User: The target is a suppressor of fused domain protein from Pseudomonas: MTIINHVEKIFGGIERGWSFEYESHSYNIVECEGGRLEGVSTYCTLGLSRAVLQIGRGREISHEILISVEEDSVPGNVAALISQVVEQILAKHEPLKNDQVLRRSGVLFKGREFNSFWVKSPFFFGEDAEIYESDDVGGGVCIIVWLVPIFESEARYIELRGGEAFEDILTDLEVDFFSLDRRAVV

The starting minibinder is: NRTMAQFPKDVARAARVYFAQFREKSPEDQKRLIAAMRERFGSKLFQAILEIMRELARENGLDPALVN

Structure prediction before any mutation:
């Protein structure tokens, strides 16, 4: 099994892709459809996982990262947003951490007030989605990371109360984190 | 018990994914799946997903008591 096969199994068949490069690191961003989450389109990196990242004490991992949105309203700039995060990872040589908040200086999508990403394990996609172990990825293990668009108030809530508390809010509300027409939940 | 339409859409999506994985596993692997979910989801979200999976089990002729 390859990282490409893993991505397709979880997030769906690749419909199209684009090539990117940052400081001699080549990678692609692909649009996947028909994956495990019904009605959801996923944009995912392929090849970021060749870069080795240090997580301390001699331990090494790699990443692929993704953004998922409902398939009927995919903004045109999703790949560009992912590439900015890739450049941050590669420039800083720092892995992303679960429940980290990545604040941006402006809105993510035109006409909508999302301005940050909540970094998550993609375990909504199944128990086997997050970790891919193979010799074809840096460090022998790829931690797949989901970037969830969030609002300023939600970013502050996560920073103050933690990601588990924010996850529990999902159960109390009729909200869809894949909908870019959703309202802030806090 | 709620109908599927009464649950948040995200929760229902996740529950359908985990139910599909659950139903294809041996009894021992089913226990490991539930344990992994308990560690990865927030406790309130975990319980909501389990409730939906129990409804899916009933709808598919499976024993909902196994989803615990």
């Amino acid at each position: 099994m390859t990282i490409i096969n893993h991505v397709e199994k979880i997030f769906g068949g690749i419909e199209r892709g684009w090539s990117f490069e940052y400081e001699s690191h080549s990678y692609n961003i692909v649009e996947c459809e028909g994956g495990r989450l019904e009605g959801v389109s996923t944009y995912c990196t392929l090849g970021l996982s060749r870069a080795v990242l240090q997580i301390g004490r001699g331990r090494e991992i790699s990443h692929e990262i993704l953004i998922s949105v409902e398939e009927d309203s995919v903004p045109g700039n999703v790949a560009a947003l992912i590439s900015q995060v890739v450049e941050q990872i590669l420039a800083k040589h720092e892995p992303l951490k679960n429940d980290q908040v990545l604040r941006r200086s402006g809105v993510l999508f035109k006409g909508r007030e999302f301005n940050s990403f909540w970094v998550k394990s993609p375990f909504f996609f199944g128990e086997d989605a997050e970790i891919y172990e193979s010799d074809d990825v840096g460090g022998g293990v790829c931690i797949i990371v989901w970037l969830v668009p969030i609002f300023e108030s939600e970013a502050r809530y996560i920073e103050l109360r933690g990601g588990e508390a924010f996850e529990d809010i999902l159960t109390d509300l009729e909200v869809d984190f894949f909908s870019l027409d959703r309202r802030a939940v806090v | 018990n709620r109908t599927m339409a009464q649950f948040p859409k995200d929760v229902a999506r996740a529950a359908r994914v985990y139910f599909a994985q659950f139903r294809e596993k041996s009894p021992e692997d089913q226990k490991r799946l539930i344990a992994a979910m308990r560690e990865r989801f927030g406790s309130k979200l975990f319980q909501a997903i389990l409730e939906i999976m129990r409804e899916l089990a009933r709808e598919n002729g499976l024993d909902p008591a196994l989803v615990n």

Where does it sit?

Expert: Over the target's Phe123, Phe124 and Phe125, a hydrophobic patch with acidic surroundings: Glu38, Glu127 and Glu130 in loops, a helix bearing Glu167, Asp168 and Asp172, and the loop from Glu174 to Phe178. All structures and binding effects here are computed, not measured. Replacements are always in the binder, the residues they touch are the target's, and the parent is the best design so far.

User: Take isoleucine in place of Ala14, tryptophan in place of Phe41 and asparagine in place of Lys44. Ala14 touches Phe124, Phe41 touches Phe123 and Phe124, and Lys44 pairs with Asp172. Does this improve binding?

Expert: No, a large regression is predicted, with no reliable placement of the binder. Bulkier side chains may crowd Phe124, and asparagine cannot form a salt bridge.

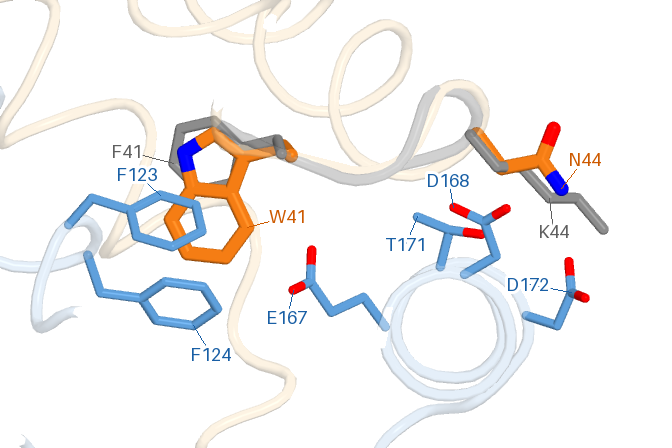
Trp41 and Asn44 overlaid on the parent's pose near Phe123, Phe124 and Asp172, with old side chains gray, new ones orange and target residues blue. The close-ups each come from a single predicted structure, whose polar contacts are dashed; a bond that most other predictions lack is treated as absent in the text.

User: Next, in helix 1, valine in place of Lys9, lysine in place of Arg13 and tyrosine in place of Val17. Lys9 touches Asp176, Arg13 bonds to Asp176 and Glu38's backbone, and Val17 meets Arg36 and Phe125. Does this mutant hold on more tightly?

Expert: Seemingly not; its predicted grip loosens greatly, leaving no convincing pose. Lysine may miss arginine's hydrogen bonds, or tyrosine may not fit.

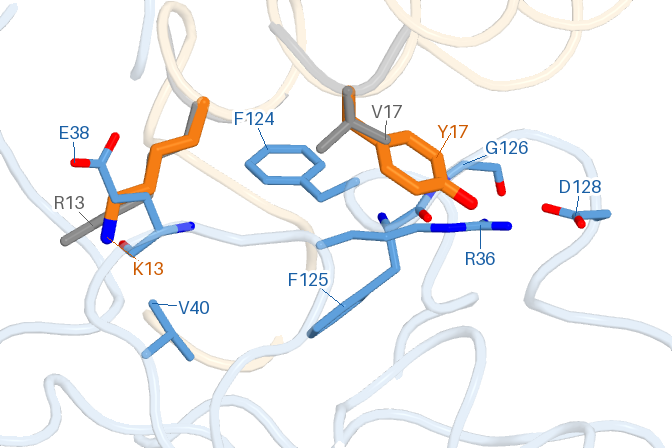
Lys13 and Tyr17 overlaid on the parent's pose beside the target's Arg36, Glu38 and Phe125.

User: Would histidine in place of Asp10, alanine in place of Gly42 and glutamate in place of Ala48 disrupt binding? Asp10 lies against Phe124, Phe178 and the like-charged Asp176, Gly42's backbone bonds to Glu167, and Ala48 grazes Thr171.

Expert: No, predicted binding is enhanced, and this becomes the parent. His10 adds packing against Phe177 and bonds to Val175's backbone, while Ala42 rests on Glu167. Relieving repulsion from Asp176 plausibly helps, although Glu48 approaches the like-charged Glu174 and no replacement can be credited alone.

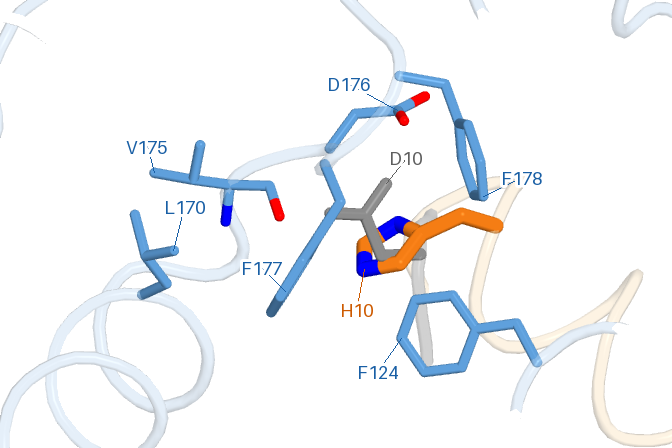
Histidine in place of Asp10, with the target's Phe124 and Val175 through Phe178.

User: Tyr18, in helix 1, lies against Phe123, Gly126 and Glu127 and hydrogen-bonds to their backbones. Is leucine in its place an improvement?

Expert: Yes, a predicted improvement, and it is carried forward. Leu18 gives up those bonds but still touches Phe123 and Gly126, and the binder's Leu33 and Ala36 now reach Phe123. The smaller side chain probably lets helix 2 close around that ring.

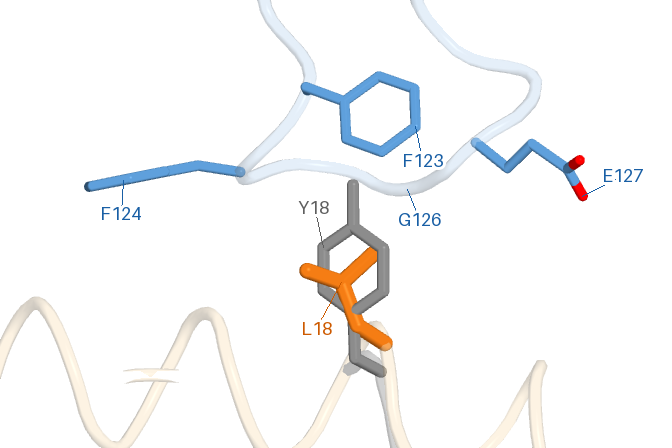
Leucine in place of Tyr18, near the target's Phe123, Gly126 and Glu127.

User: Now tyrosine in place of His10, lysine in place of Leu33 and alanine in place of Leu45. His10 sits against Phe124 and the Asp176 loop, Leu33 against Phe123 and Glu127, and Leu45 against Phe124 and Glu167. Is the hold tighter?

Expert: Apparently far looser, as the prediction finds no dependable pose. Losing both leucines likely strips hydrophobic cover from the phenylalanines, and tyrosine may be oversized.

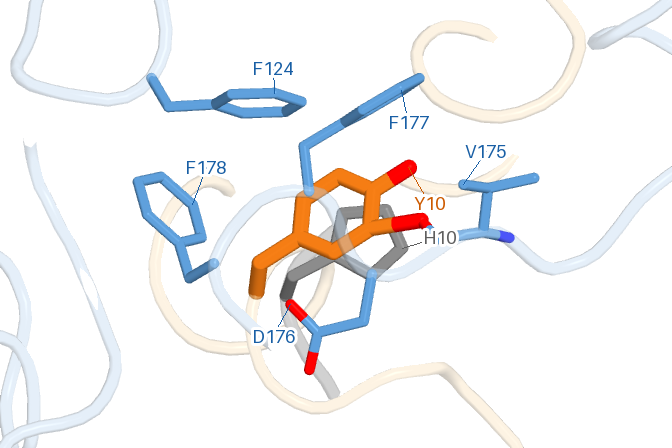
Tyrosine in place of His10, with the target's Phe124, Asp176 and Phe177.

User: Would leucine in place of Phe41, glycine in place of Ala42 and proline in place of Lys44 disrupt binding? They currently engage Phe123 and Phe124, Glu164 and Glu167, and Asp168 and Asp172, respectively.

Expert: Yes, predicted binding is badly disrupted. Leu41 misses Phe124, and Gly42 only brushes Glu167. Pro44, with neither a charge nor a backbone NH, loses the Asp172 salt bridge and the Asp168 hydrogen bond. Any of these losses could contribute.

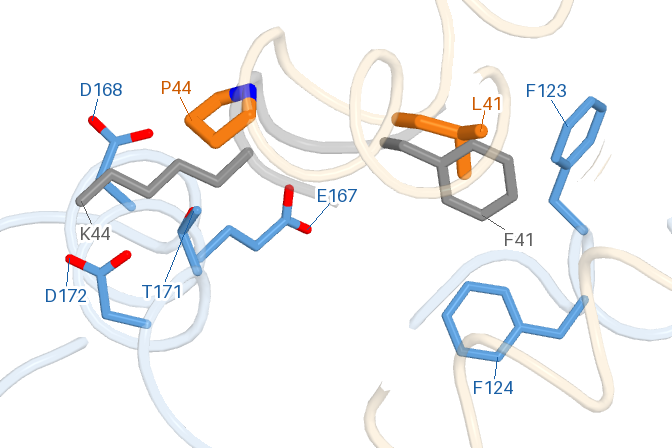
Leu41 and Pro44 with the target's Phe123, Phe124, Asp168 and Asp172.

User: Consider tyrosine in place of Pro8, lysine in place of Arg13 and glutamate in place of Arg40. Pro8 touches Glu174, Arg13 now engages Glu38 and Glu70, and Arg40, in helix 2, lies on Phe123 and pairs with Glu130. Any improvement?

Expert: No, a steep predicted regression, without a credible pose. Glu40 would face Glu130 with a like charge, a plausible cause, though the other replacements may share the blame.

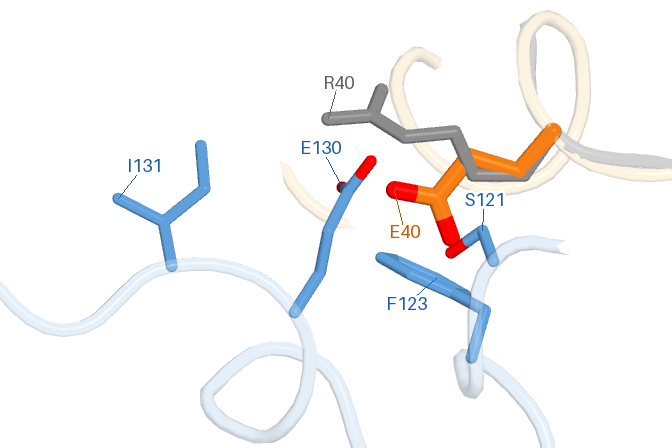
Glutamate in place of Arg40, overlaid on the parent's pose near the target's Phe123 and Glu130.

User: What about isoleucine in place of Val11, methionine in place of Ile49 and glycine in place of Ile52? Only Ile49, in helix 3, reaches the target, just grazing Phe124. Does this grip more tightly?

Expert: Seemingly yes, by the prediction, so all three pass into the parent. Met49 settles against Phe124, perhaps because its unbranched chain reaches farther. Ile11 and Gly52 make no lasting contact, so their contribution is unclear.

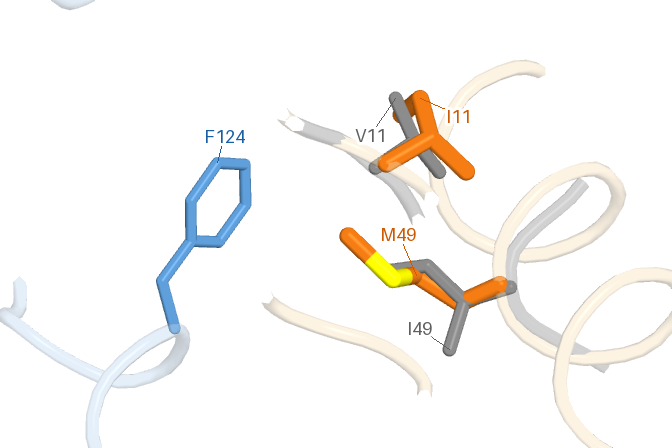
Met49 and Ile11 with the target's Phe124.

User: Would glutamate in place of Arg13, phenylalanine in place of Arg40 and alanine in place of Leu45 disrupt binding? The arginines pair with Glu70 and Glu130, and Leu45 covers Phe124.

Expert: Yes, severely in the prediction, which yields no trustworthy pose. Removing both positive charges and adding a negative one probably suits this acidic surface poorly, and alanine offers Phe124 little cover.

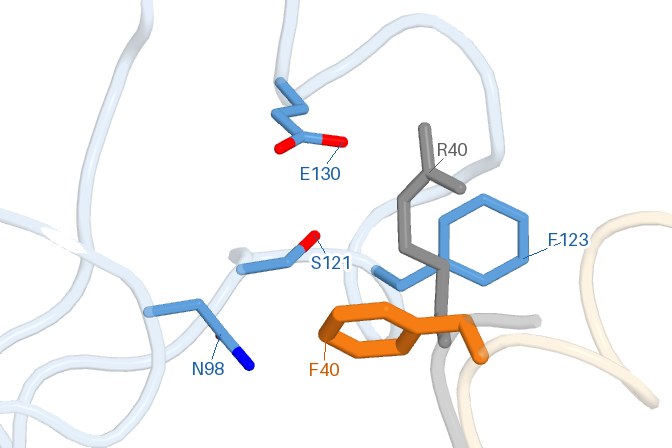
Phenylalanine in place of Arg40, overlaid on the parent's pose by the target's Phe123 and Glu130.

User: Then phenylalanine in place of Leu33, arginine in place of Ala42 and glutamate in place of Lys44. Leu33 touches Phe123 and Glu127, Ala42 nestles against Glu164 and Glu167, and Lys44 pairs with Asp172. Is binding improved?

Expert: No, a regression is predicted. Phe33 loses Phe123, and Arg42 merely skims Glu164 despite its complementary charge, suggesting a tight space. Glu44 keeps the backbone bond to Asp168 but loses the salt bridge.

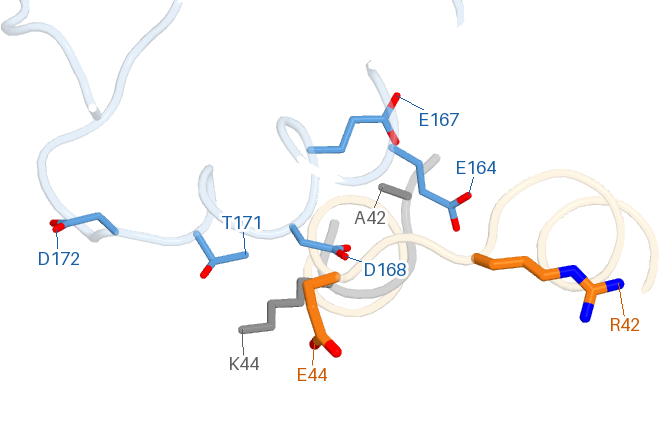
Arg42 and Glu44 with the target's Glu164, Glu167, Asp168 and Asp172.

User: Does methionine in place of Leu45, on its own, tighten the hold? That leucine meets Phe124 and Glu167.

Expert: Seemingly not; the modelled grip stays similar, and the parent stays. Met45 keeps both contacts and adds Phe177, while the binder's Leu33 slips off Phe123. Either sizeable hydrophobic chain appears to serve here.

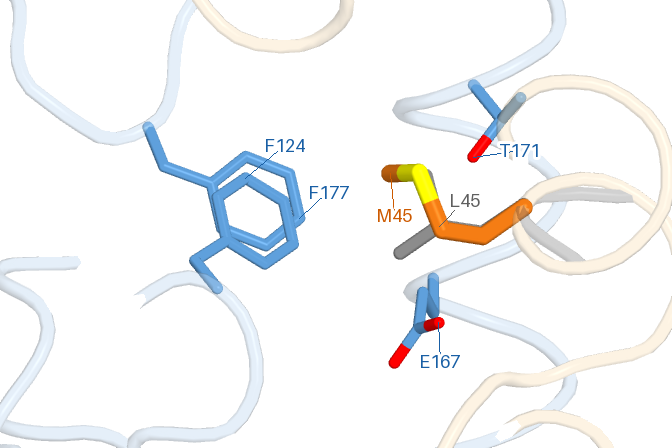
Methionine in place of Leu45, with the target's Phe124, Glu167 and Phe177.

User: Would methionine in place of Arg16, alanine in place of Leu33 and methionine in place of Phe41 be disruptive? Arg16 has no stable partner, Leu33 touches Phe123 and Glu127, and Phe41 spans Phe123 and Phe124.

Expert: Yes, predicted binding falls sharply. Met16 and Ala33 stay clear of the target, Met41 reaches only Phe123, and the binder's His10 also loses Phe124. Since leucine at position 41 missed Phe124 too, spanning both rings may take phenylalanine's shape.

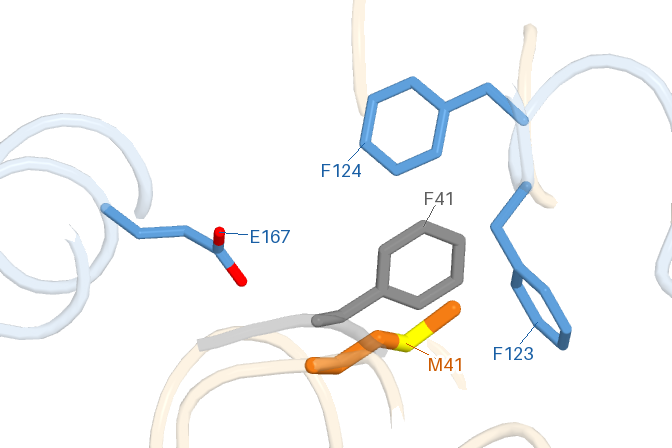
Methionine in place of Phe41, beside the target's Phe123 and Phe124.

User: Take methionine in place of Leu33, proline in place of Arg40 and glutamine in place of Leu45. The first two rest on Phe123, with Arg40 also pairing with Glu130, and the last on Phe124. Is this an improvement?

Expert: No, a major regression is predicted, and the binder's position becomes uncertain. Proline removes the salt bridge and may distort helix 2, while glutamine would put a polar group against an aromatic ring.

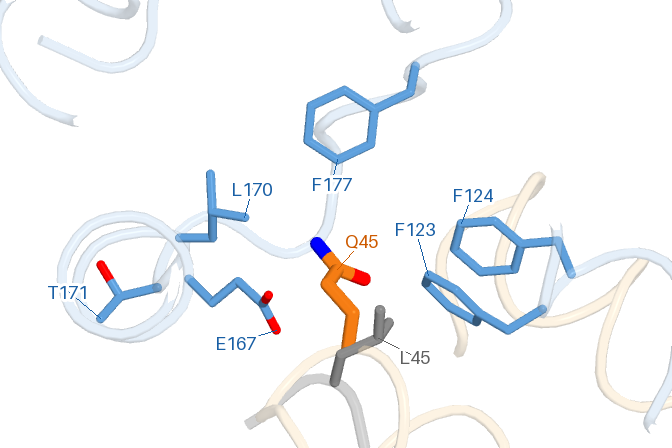
Glutamine in place of Leu45, with the target's Phe124, Glu167 and Phe177.

User: And arginine in place of Lys25, valine in place of Ala42 and arginine in place of Lys44? The lysines pair with Glu127 and Asp172, and Ala42 touches Glu164 and Glu167. Does it hold more tightly?

Expert: Seemingly not; the computed grip is much looser. Both salt bridges survive, but Val42 loses its contacts, and the binder's His10 leaves Asp176 and Phe178. Branched valine may be too bulky for that loop position, though its effect isn't isolated.

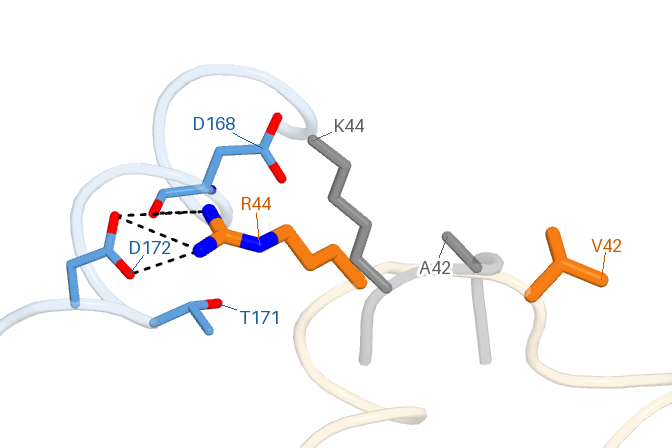
Arg44 and Val42 near the target's Asp168, Thr171 and Asp172, with the parent overlaid on the new pose.

User: Would tyrosine in place of Lys25, the loop residue paired with Glu127, disrupt binding?

Expert: No, predicted binding looks undisturbed, and the parent is retained. Tyr25 hydrogen-bonds to Glu127, while the binder's Arg32 and Arg16 gain salt bridges to Glu127 and Glu38, possibly compensating.

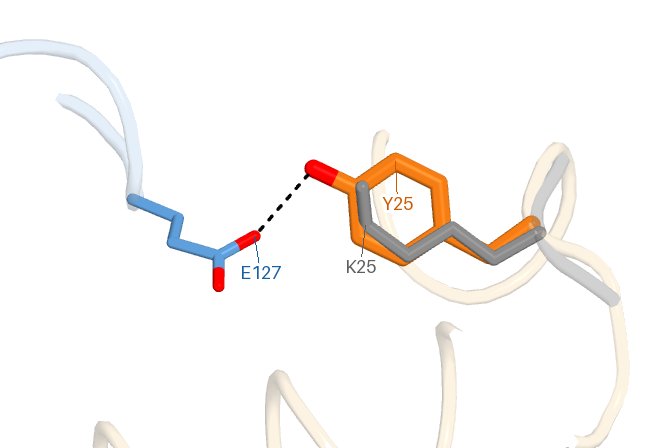
Tyrosine in place of Lys25, with the target's Glu127.

User: What of serine in place of Lys9, histidine in place of Arg40 and glycine in place of Glu48? Lys9 pairs with Glu70, Arg40 pairs with Glu130 while lying on Phe123, and Glu48 grazes Thr171. Does binding improve?

Expert: No, the prediction shows a regression. Ser9 bonds to Glu174 instead, His40 keeps Phe123 but loses Glu130, and Gly48 makes no steady contact. The lost salt bridges probably outweigh the new hydrogen bonds.

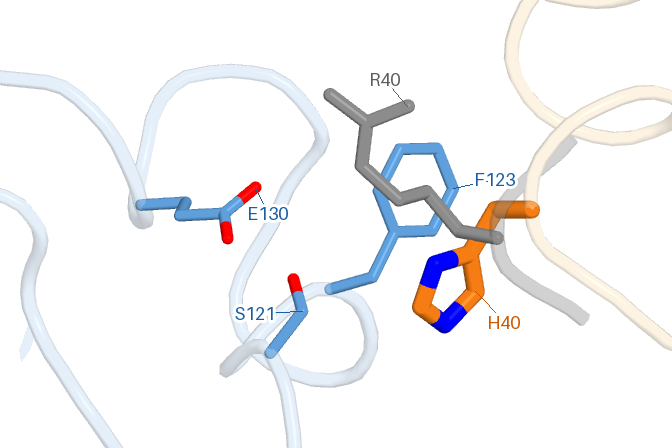
Histidine in place of Arg40, near the target's Phe123 and Glu130.

User: Which design comes out best?

Expert: The one carrying His10, Ile11, Leu18, Ala42, Glu48, Met49 and Gly52. It is predicted to bind far better than the start, with a confidently modelled interface: NRTMAQFPKHIARAARVLFAQFREKSPEDQKRLIAAMRERFASKLFQEMLEGMRELARENGLDPALVN

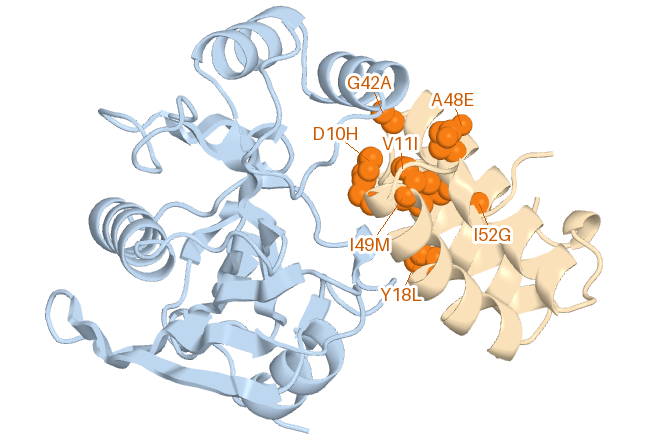
The final complex, with the target pale blue, the binder pale orange and side chains that differ from the start as orange spheres.

User: So what does this target want from a binder?

Expert: The predictions favor close hydrophobic packing around its Phe123 and Phe124. On the binder, that means phenylalanine at 41, leucine rather than tyrosine at 18, leucine at 33, leucine or methionine at 45, and probably methionine at 49. They also favor histidine at 10 beside the target's Asp176, a small alanine at 42, and positive side chains facing the acidic rim, especially Arg13, Arg40 and Lys44. Position 25 tolerates losing its charge.

They disfavor acids at 10, 13, 40 and 44, bulk at 42, small or polar residues at 33 and 45, and proline at 40 or 44. Most of these preferences are inferred from grouped replacements; only Leu18's predicted gain and the tolerance for Met45 and Tyr25 come from single changes.